# Shaping a minibinder against a NUDIX protein

A tyrosine lies on one strand of our target, with a phenylalanine and several valines nearby and charged residues around them. The target is a NUDIX domain-containing protein from Chloroflexota, and the binder is a 93-residue minibinder that meets it with two helices.

Target sequence: MIKKPTDVASREYPQRPIVGVGAVIIQGDYVLLVQRGNEPGRGRWGIPGGAIELGETLRQAIRREVREECGLEIEVGPVIETVDVIVPDEVGRIRFHYVVVDLLAEPVGGQLTPGSDILAARWVRADELDQLGLSERVLRVLRKAFEKKGEEERR

Starting binder: SEEIAQLRSWYAEYAAMLKDKEAELAPLMKRYASLAGQLKKAEAKGGKSLPEQKRLRMQMDAVDEHMTVIEMPIKEVRKQMALIKKRIAELQA

The two are predicted to dock like this:
């Protein structure tokens, strides 16, 4: 669905918080990461995800985002964490306000195919995550996800 | 056609938004890398530098949060630009 530029611009100085979702997709000791950017080799790595659309549940949104970005079907698991991201401008007005919900997931179908807005998508071993320049926040959520996955498998 | 003209206008608006956001993101990425380097040096000093390490991690988290919220609209802008180009190609086929 093609959107008006003003609809996307309203995510800055919003009238209400915006909800984002992220998927920590784990298969064995591997997690799926995507690289975003406009030049090969110059993008930032992160987890798949995006903003929810009006009328979607969190689970519907993350399934849609993973299909669009990665070409995969996923089974969506529990929430790993919810993060408030509030960024004021220089005079104290709220420039950005997001609530980001990161969910555990596992692949159940499809073929890994980077979407048109994704430079690369890779399965990365848990012990190699420090090689990708991931932020401390992202590394923390990935660690929580592997811990939660281990708890679910013991049930 | 009127539809193609509208789509080209929106593409130009999105391109300007993308350029502005990428320009804002670039110095934040440099600041994050600089802070990461400082943290690595502080960690090498061990326990004597724990207050410095804590301060650096707080600064890095703040920069990361700022980069994250700039990147979210960048992702949508790139998606919309790709959709617009595809639609124009379909209309001209």
């Amino acid at each position: 669905m093609i959107k008006k530029p003003t609809d996307v611009a309203s995510r800055e100085y919003p009238q209400r918080p915006i909800v984002g979702v992220g998927a920590v997709i784990i298969q064995g000791d591997y997690v799926l990461l995507v690289q975003r950017g406009n030049e090969p080799g110059r993008g930032r790595w992160g987890i798949p995800g995006g903003a929810i659309e009006l009328g979607e549940t969190l689970r519907q949104a993350i399934r849609r985002e993973v299909r669009e970005e990665c070409g995969l079907e996923i089974e969506v698991g529990p929430v790993i964490e919810t993060v408030d991201v509030i960024v004021p401008d220089e005079v104290g007005r709220i420039r950005f306000h997001y609530v980001v919900v990161d969910l555990l997931a596992e692949p159940v179908g499809g073929q890994l195919t980077p979407g048109s807005d994704i430079l690369a998508a890779r399965w990365v071993r848990a012990d190699e995550l420090d090689q990708l320049g991931l932020s401390e926040r992202v590394l923390r959520v990935l660690r929580k996800a592997f811990e939660k996955k281990g708890e679910e498998e013991r049930r | 056609s009127e539809e193609i003209a509208q789509l080209r206008s929106w593409y130009a608006e999105y391109a300007a938004m993308l350029k502005d956001k990428e320009a804002e993101l670039a110095p934040l990425m440099k600041r994050y890398a600089s802070l990461a380097g400082q943290l690595k040096k502080a960690e090498a000093k061990g326990g004597k530098s724990l207050p410095e390490q804590k301060r650096l991690r707080m600064q890095m988290d703040a920069v990361d949060e700022h980069m994250t919220v700039i990147e979210m609209p960048i992702k949508e802008v790139r998606k919309q630009m790709a959709l617009i180009k595809k639609r124009i190609a379909e209309l001209q086929a």

Every structure and outcome here comes from a prediction model, and real binding may differ. Each round makes swaps in the parent sequence, the best binder so far.

## The charged rim and the target's N-terminus

Q: Binder K21, on helix 1, pairs with target E12 near target R95, while binder R57, on helix 2, pairs with target E136. Could you tell me whether K21R/R57E improves affinity?

A: No, predicted affinity is steady, and the parent stays. Arginine preserves the arrangement at 21, whereas binder E57 finds no lasting partner. The lost salt bridge seems dispensable.

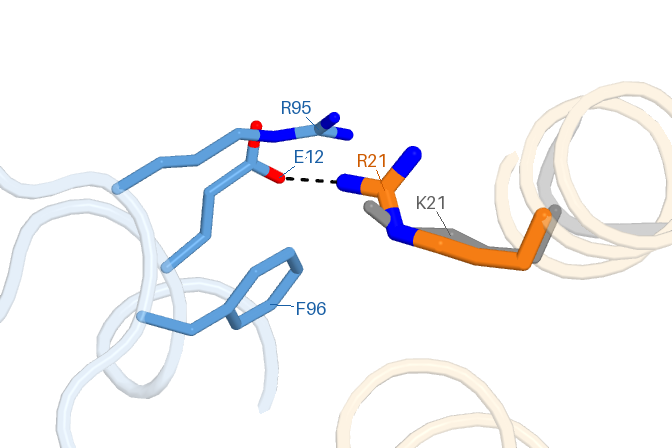
K21R beside target E12, R95 and F96, with the old side chain gray, the new one orange and target residues blue. Dashes in these pictures mark polar contacts in a single prediction; only those that persist from model to model count as bonds in the text.

Q: Binder E24 pairs with target R95, and binder E76 with target K3 and R11 while resting on target V8. Should we expect E24W/E76A to leave binding intact, or change it?

A: Change it, for the worse, in the model. Tryptophan lies against target R95 without offsetting its charge, and alanine hardly reaches target V8 and R11. Lost charge pairing or lost packing could be responsible, at either position.

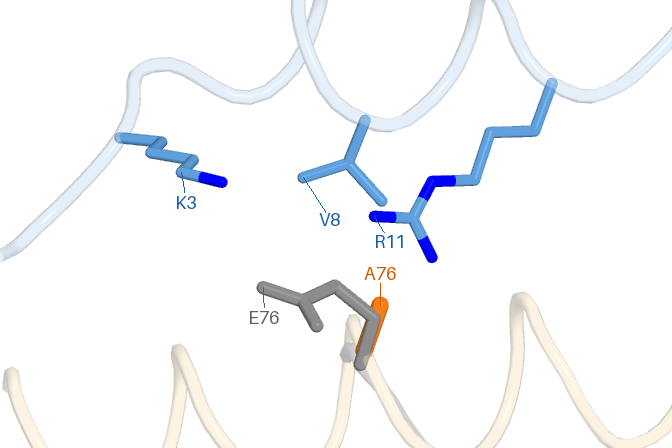
E76A with target K3, V8 and R11.

Q: Binder Y14 hydrogen-bonds to the backbone of target K3 and K4. Binder D64 bonds to target S135 and pairs with target R137. In the model, does Y14W/D64T tighten or loosen the complex?

A: It loosens the modelled complex greatly. Tryptophan retains the backbone bond only to target K3, and threonine merely rests on target S135. Both swaps remove polar links, which probably explains the fall, though we cannot apportion it.

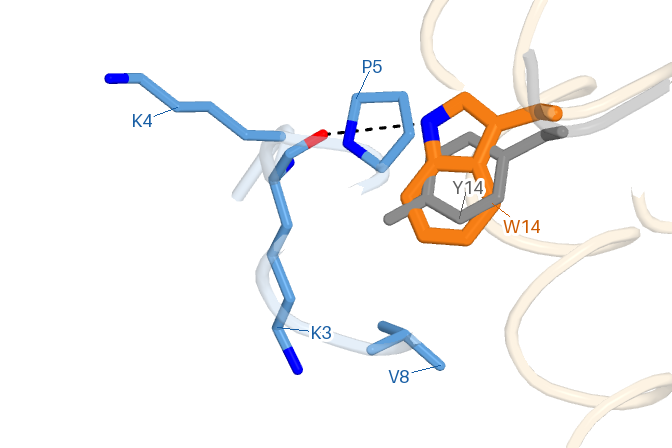
Y14W with target K3, K4, P5 and V8.

Q: Binder G47 sits in a loop with no stable target contact, and binder L83 rests on target I2. Would G47K/L83A be preferred over the parent?

A: No; neither is predicted to bind better, so the parent stays. Lysine finds no partner, and alanine only grazes target I2. Several other binder residues surround that isoleucine, perhaps making one leucine expendable.

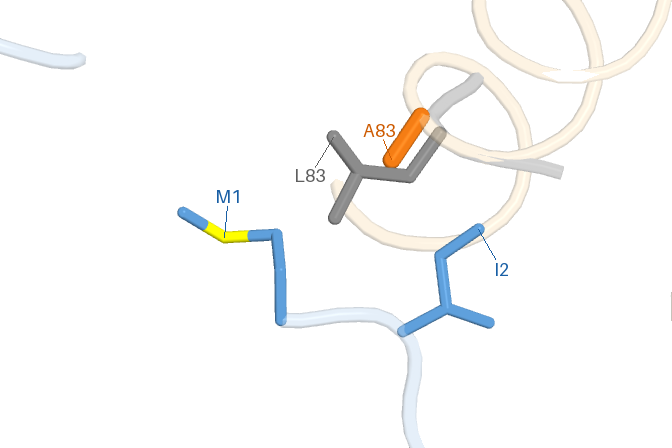
L83A with target M1 and I2.

Q: Binder K79 pairs with target E68 but lies near target R64. Binder Q80 bonds to the backbone of target M1 and K3. Can you tell me whether K79Q/Q80P raises affinity?

A: No, computed affinity holds level, and we keep the parent. Both new residues make only glancing contact. Losing a repulsion may offset losing the salt bridge, but the contacts do not explain why proline is tolerated in this helix.

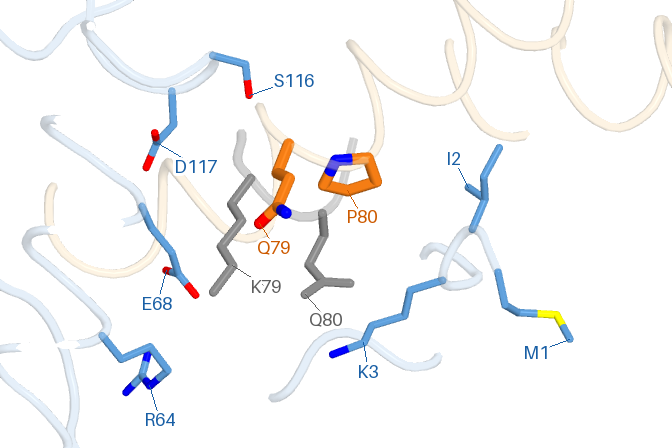
K79Q/Q80P with target M1, I2, K3, R64, E68 and S116.

## The strand surface and neighbouring loops

Q: On helix 2, binder T68 just brushes target R137, and binder V69 sits against target V85, F96 and Y98. Should we expect T68Y/V69S to preserve binding, or alter it?

A: Alter it, for the better, by prediction, and this becomes the parent sequence. Tyrosine reaches target V85, Y98 and V100, while serine still meets target F96 and Y98. The ring probably buries nonpolar surface that threonine could not reach, although the two swaps arrive together.

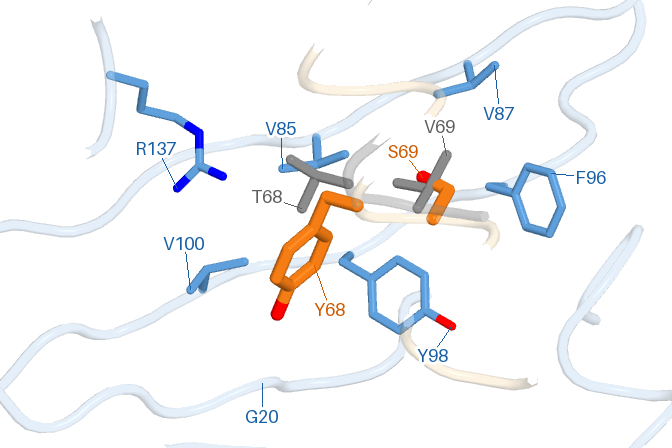
T68Y/V69S with target V85, F96, Y98, V100 and R137.

Q: Binder E22 touches target N38, and binder D61 pairs with target R140. Does E22D/D61E tighten or loosen the modelled complex?

A: Neither; the prediction is about the same, and the parent stands. Aspartate hydrogen-bonds to target N38, while the longer acid at 61 loses its partner. These changes may cancel, or both may matter little.

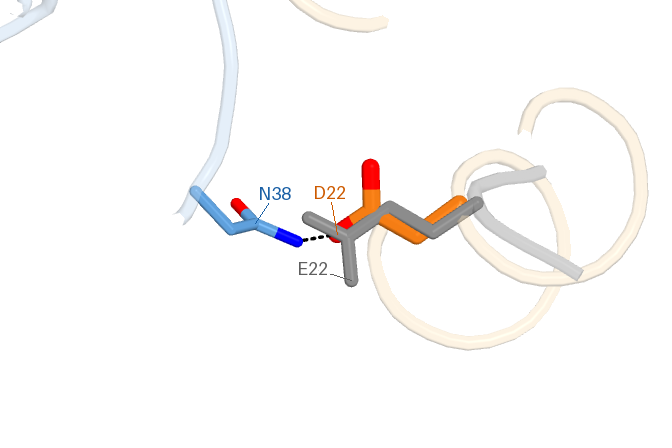
E22D with target N38.

Q: Binder E13 rests on target P5, and binder S69 on target F96 and Y98. Would E13W/S69Y be preferred for engaging the target?

A: No, the parent is predicted to bind better. Tryptophan adds target T6, and tyrosine meets target V87 and F96 but leaves Y98. Binder M29 and Y32 also lose their contacts, suggesting that the added bulk shifts the binder.

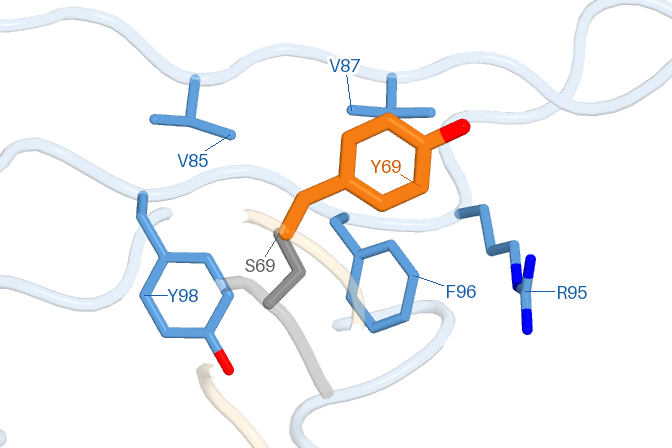
S69Y with target V85, V87, F96 and Y98.

Q: Binder E65 rests on target V85, and binder E76 pairs with target K3 and R11. Could you say whether E65K/E76R improves affinity?

A: No, modelled affinity is steady, so neither swap is kept. Lysine stays on target V85 and bonds to the backbone of target D84. Arginine lies against target R11 despite their like charges. The acid at 76 thus seems replaceable, perhaps because arginine, unlike alanine, preserves some packing, or because the lysine compensates.

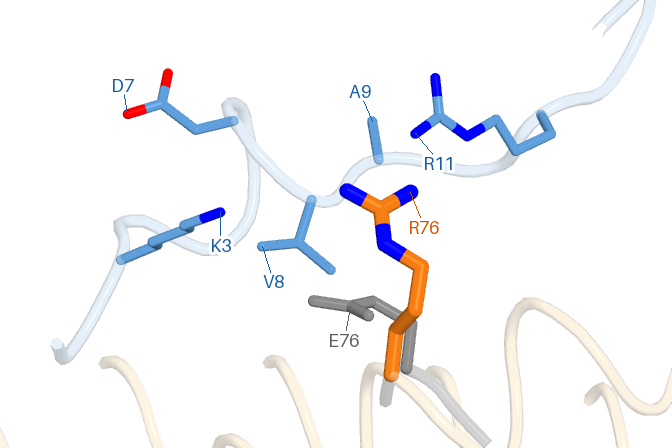
E76R with target K3, V8 and R11.

Q: Binder Y32 leans on target S135 and bonds to the backbone of target E136. Binder I74 skims target N38. Should we expect Y32H/I74T to leave binding as it is?

A: No, predicted binding worsens. Threonine touches target P40, but the shorter histidine loses the backbone bond, and binder D64 and M67 let go of target R44. A weaker hold on these target residues is a plausible cause.

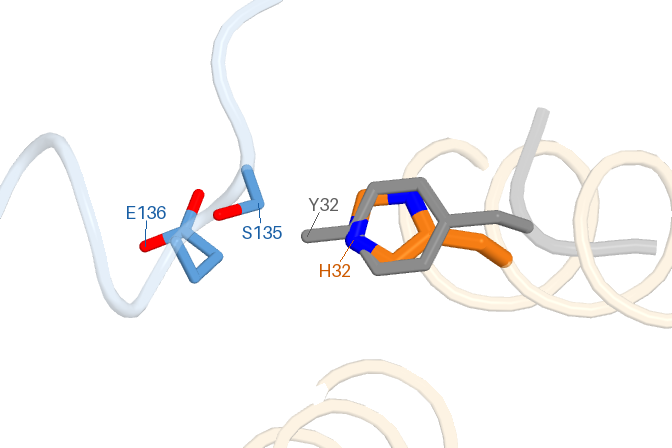
Y32H with target S135 and E136.

Q: Binder Y68 covers target V85, Y98 and V100, and binder K79 pairs with target E68. In the model, does Y68V/K79V tighten or loosen the complex?

A: It loosens the modelled complex. Valine at 68 only grazes target R44 and R137, while valine at 79 meets target D117. Since losing binder K79 was tolerated earlier, the uncovered strand surface is the likelier cause.

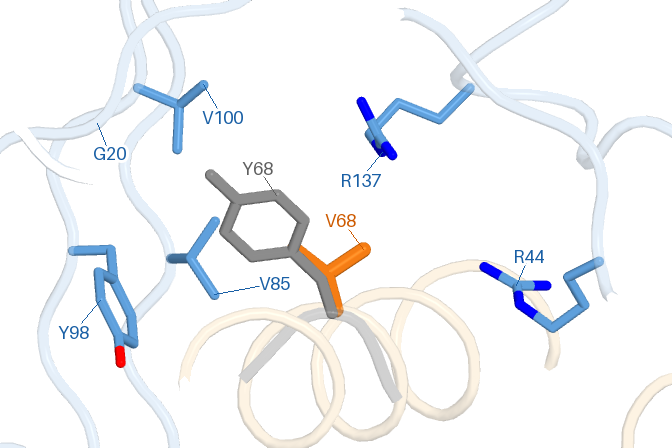
Y68V with target R44, V85, Y98, V100 and R137.

Q: Binder E22 touches target N38, and binder R78 bonds to the backbone of target G37. Would E22Q/R78N be favored over the parent?

A: No; the model rates them about equally, and the parent remains. Glutamine scarcely reaches target N38, and asparagine settles against target D117. These loop contacts appear to contribute little.

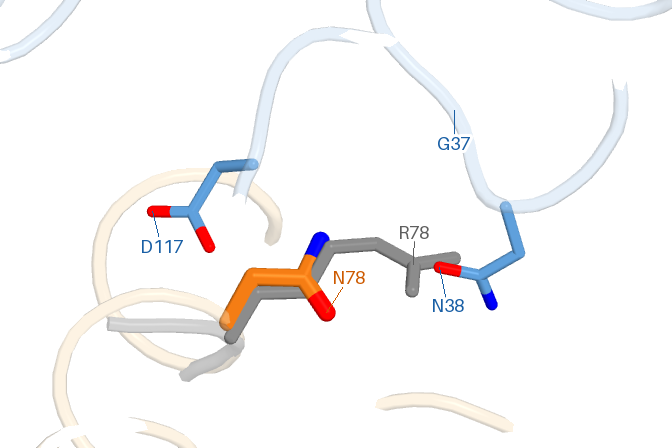
R78N with target G37, N38 and D117.

## The valine surfaces and the periphery

Q: On helix 2, binder E65 rests on target V85, and binder P73 hardly touches target V8 and Y98. Can you tell me whether E65Y/P73L improves affinity?

A: Yes, predicted affinity improves, giving us a new parent sequence. Tyrosine spans target V83, V85 and R137, and leucine fits against target V8 and R11. A ring should cover valines better than glutamate or lysine, and removing proline may steady the helix. Either swap, or both, could supply the gain.

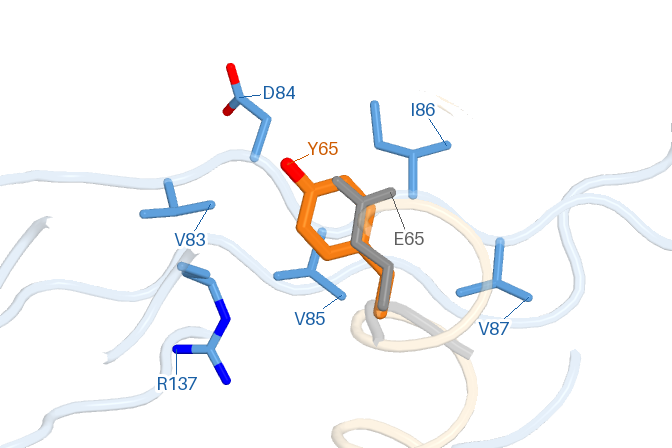
E65Y with target V83, V85 and R137.

Q: Binder W10 lies on target I2, K4 and P5, and binder M67 on target R44. Should we expect W10Y/M67F to keep binding intact, or change it?

A: Keep it intact, according to the model, so the parent stays. Tyrosine loses target I2 but retains K4 and P5, and phenylalanine still meets target R44. Similar bulk apparently suffices.

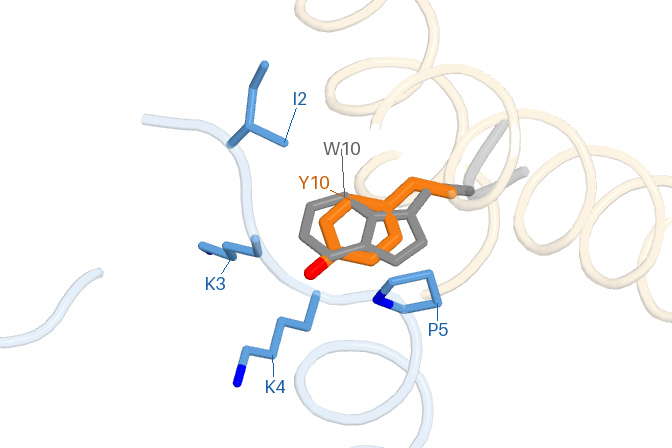
W10Y with target I2, K3, K4 and P5.

Q: Binder L7 touches target I2, and binder E22 touches target N38. Does L7F/E22K tighten or loosen the computed complex?

A: Neither; predicted binding is essentially unchanged, and the swaps are dropped. Phenylalanine keeps target I2, and lysine brushes target N38 and E39. Position 22 has now tolerated acidic, neutral and basic residues, suggesting its charge matters little.

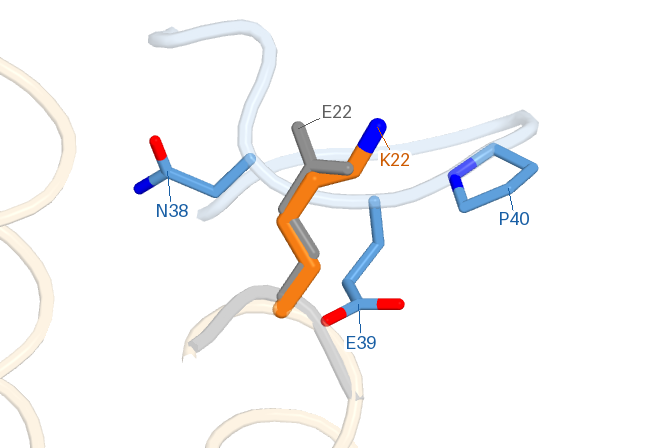
E22K with target N38, E39 and P40.

## The whole interface

The best design carries E65Y/T68Y/V69S/P73L. It is predicted to bind far better than the start, with a confidently modelled interface.

Final binder: SEEIAQLRSWYAEYAAMLKDKEAELAPLMKRYASLAGQLKKAEAKGGKSLPEQKRLRMQMDAVDYHMYSIEMLIKEVRKQMALIKKRIAELQA

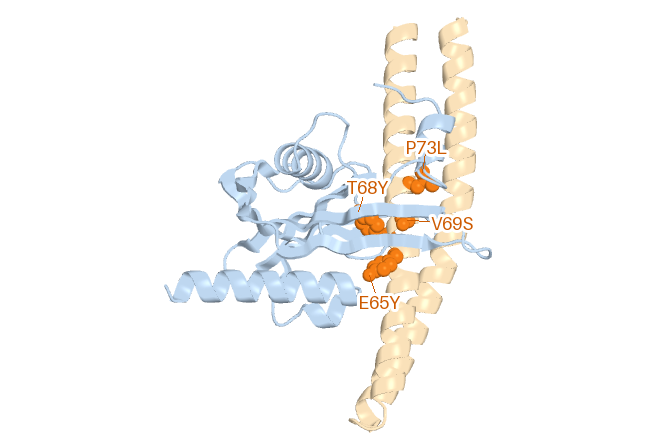
The final complex, with the target pale blue, the binder pale orange and side chains that differ from the start as orange spheres.

The predictions favor covering the target's nonpolar strands from helix 2. They favor tyrosines at binder 65 and 68, over target V83, V85, Y98 and V100, a small residue at binder 69 beside target F96, and leucine at binder 73 against target V8 and R11. Every swap comes paired, so these individual assignments are inferences.

Around that center, the model favors keeping binder Y14 and Y32 for their backbone hydrogen bonds, and binder D64 for target R44, S135 and R137. Binder 7, 10, 22, 57, 61, 78 and 83 look more forgiving. The predictions argue against shrinking binder 68, putting bulky rings at 13 and 69 together, or giving up the acids at 24 and 76 for tryptophan and alanine. Above all, they disfavor losing the polar links of binder Y14 and D64 at once.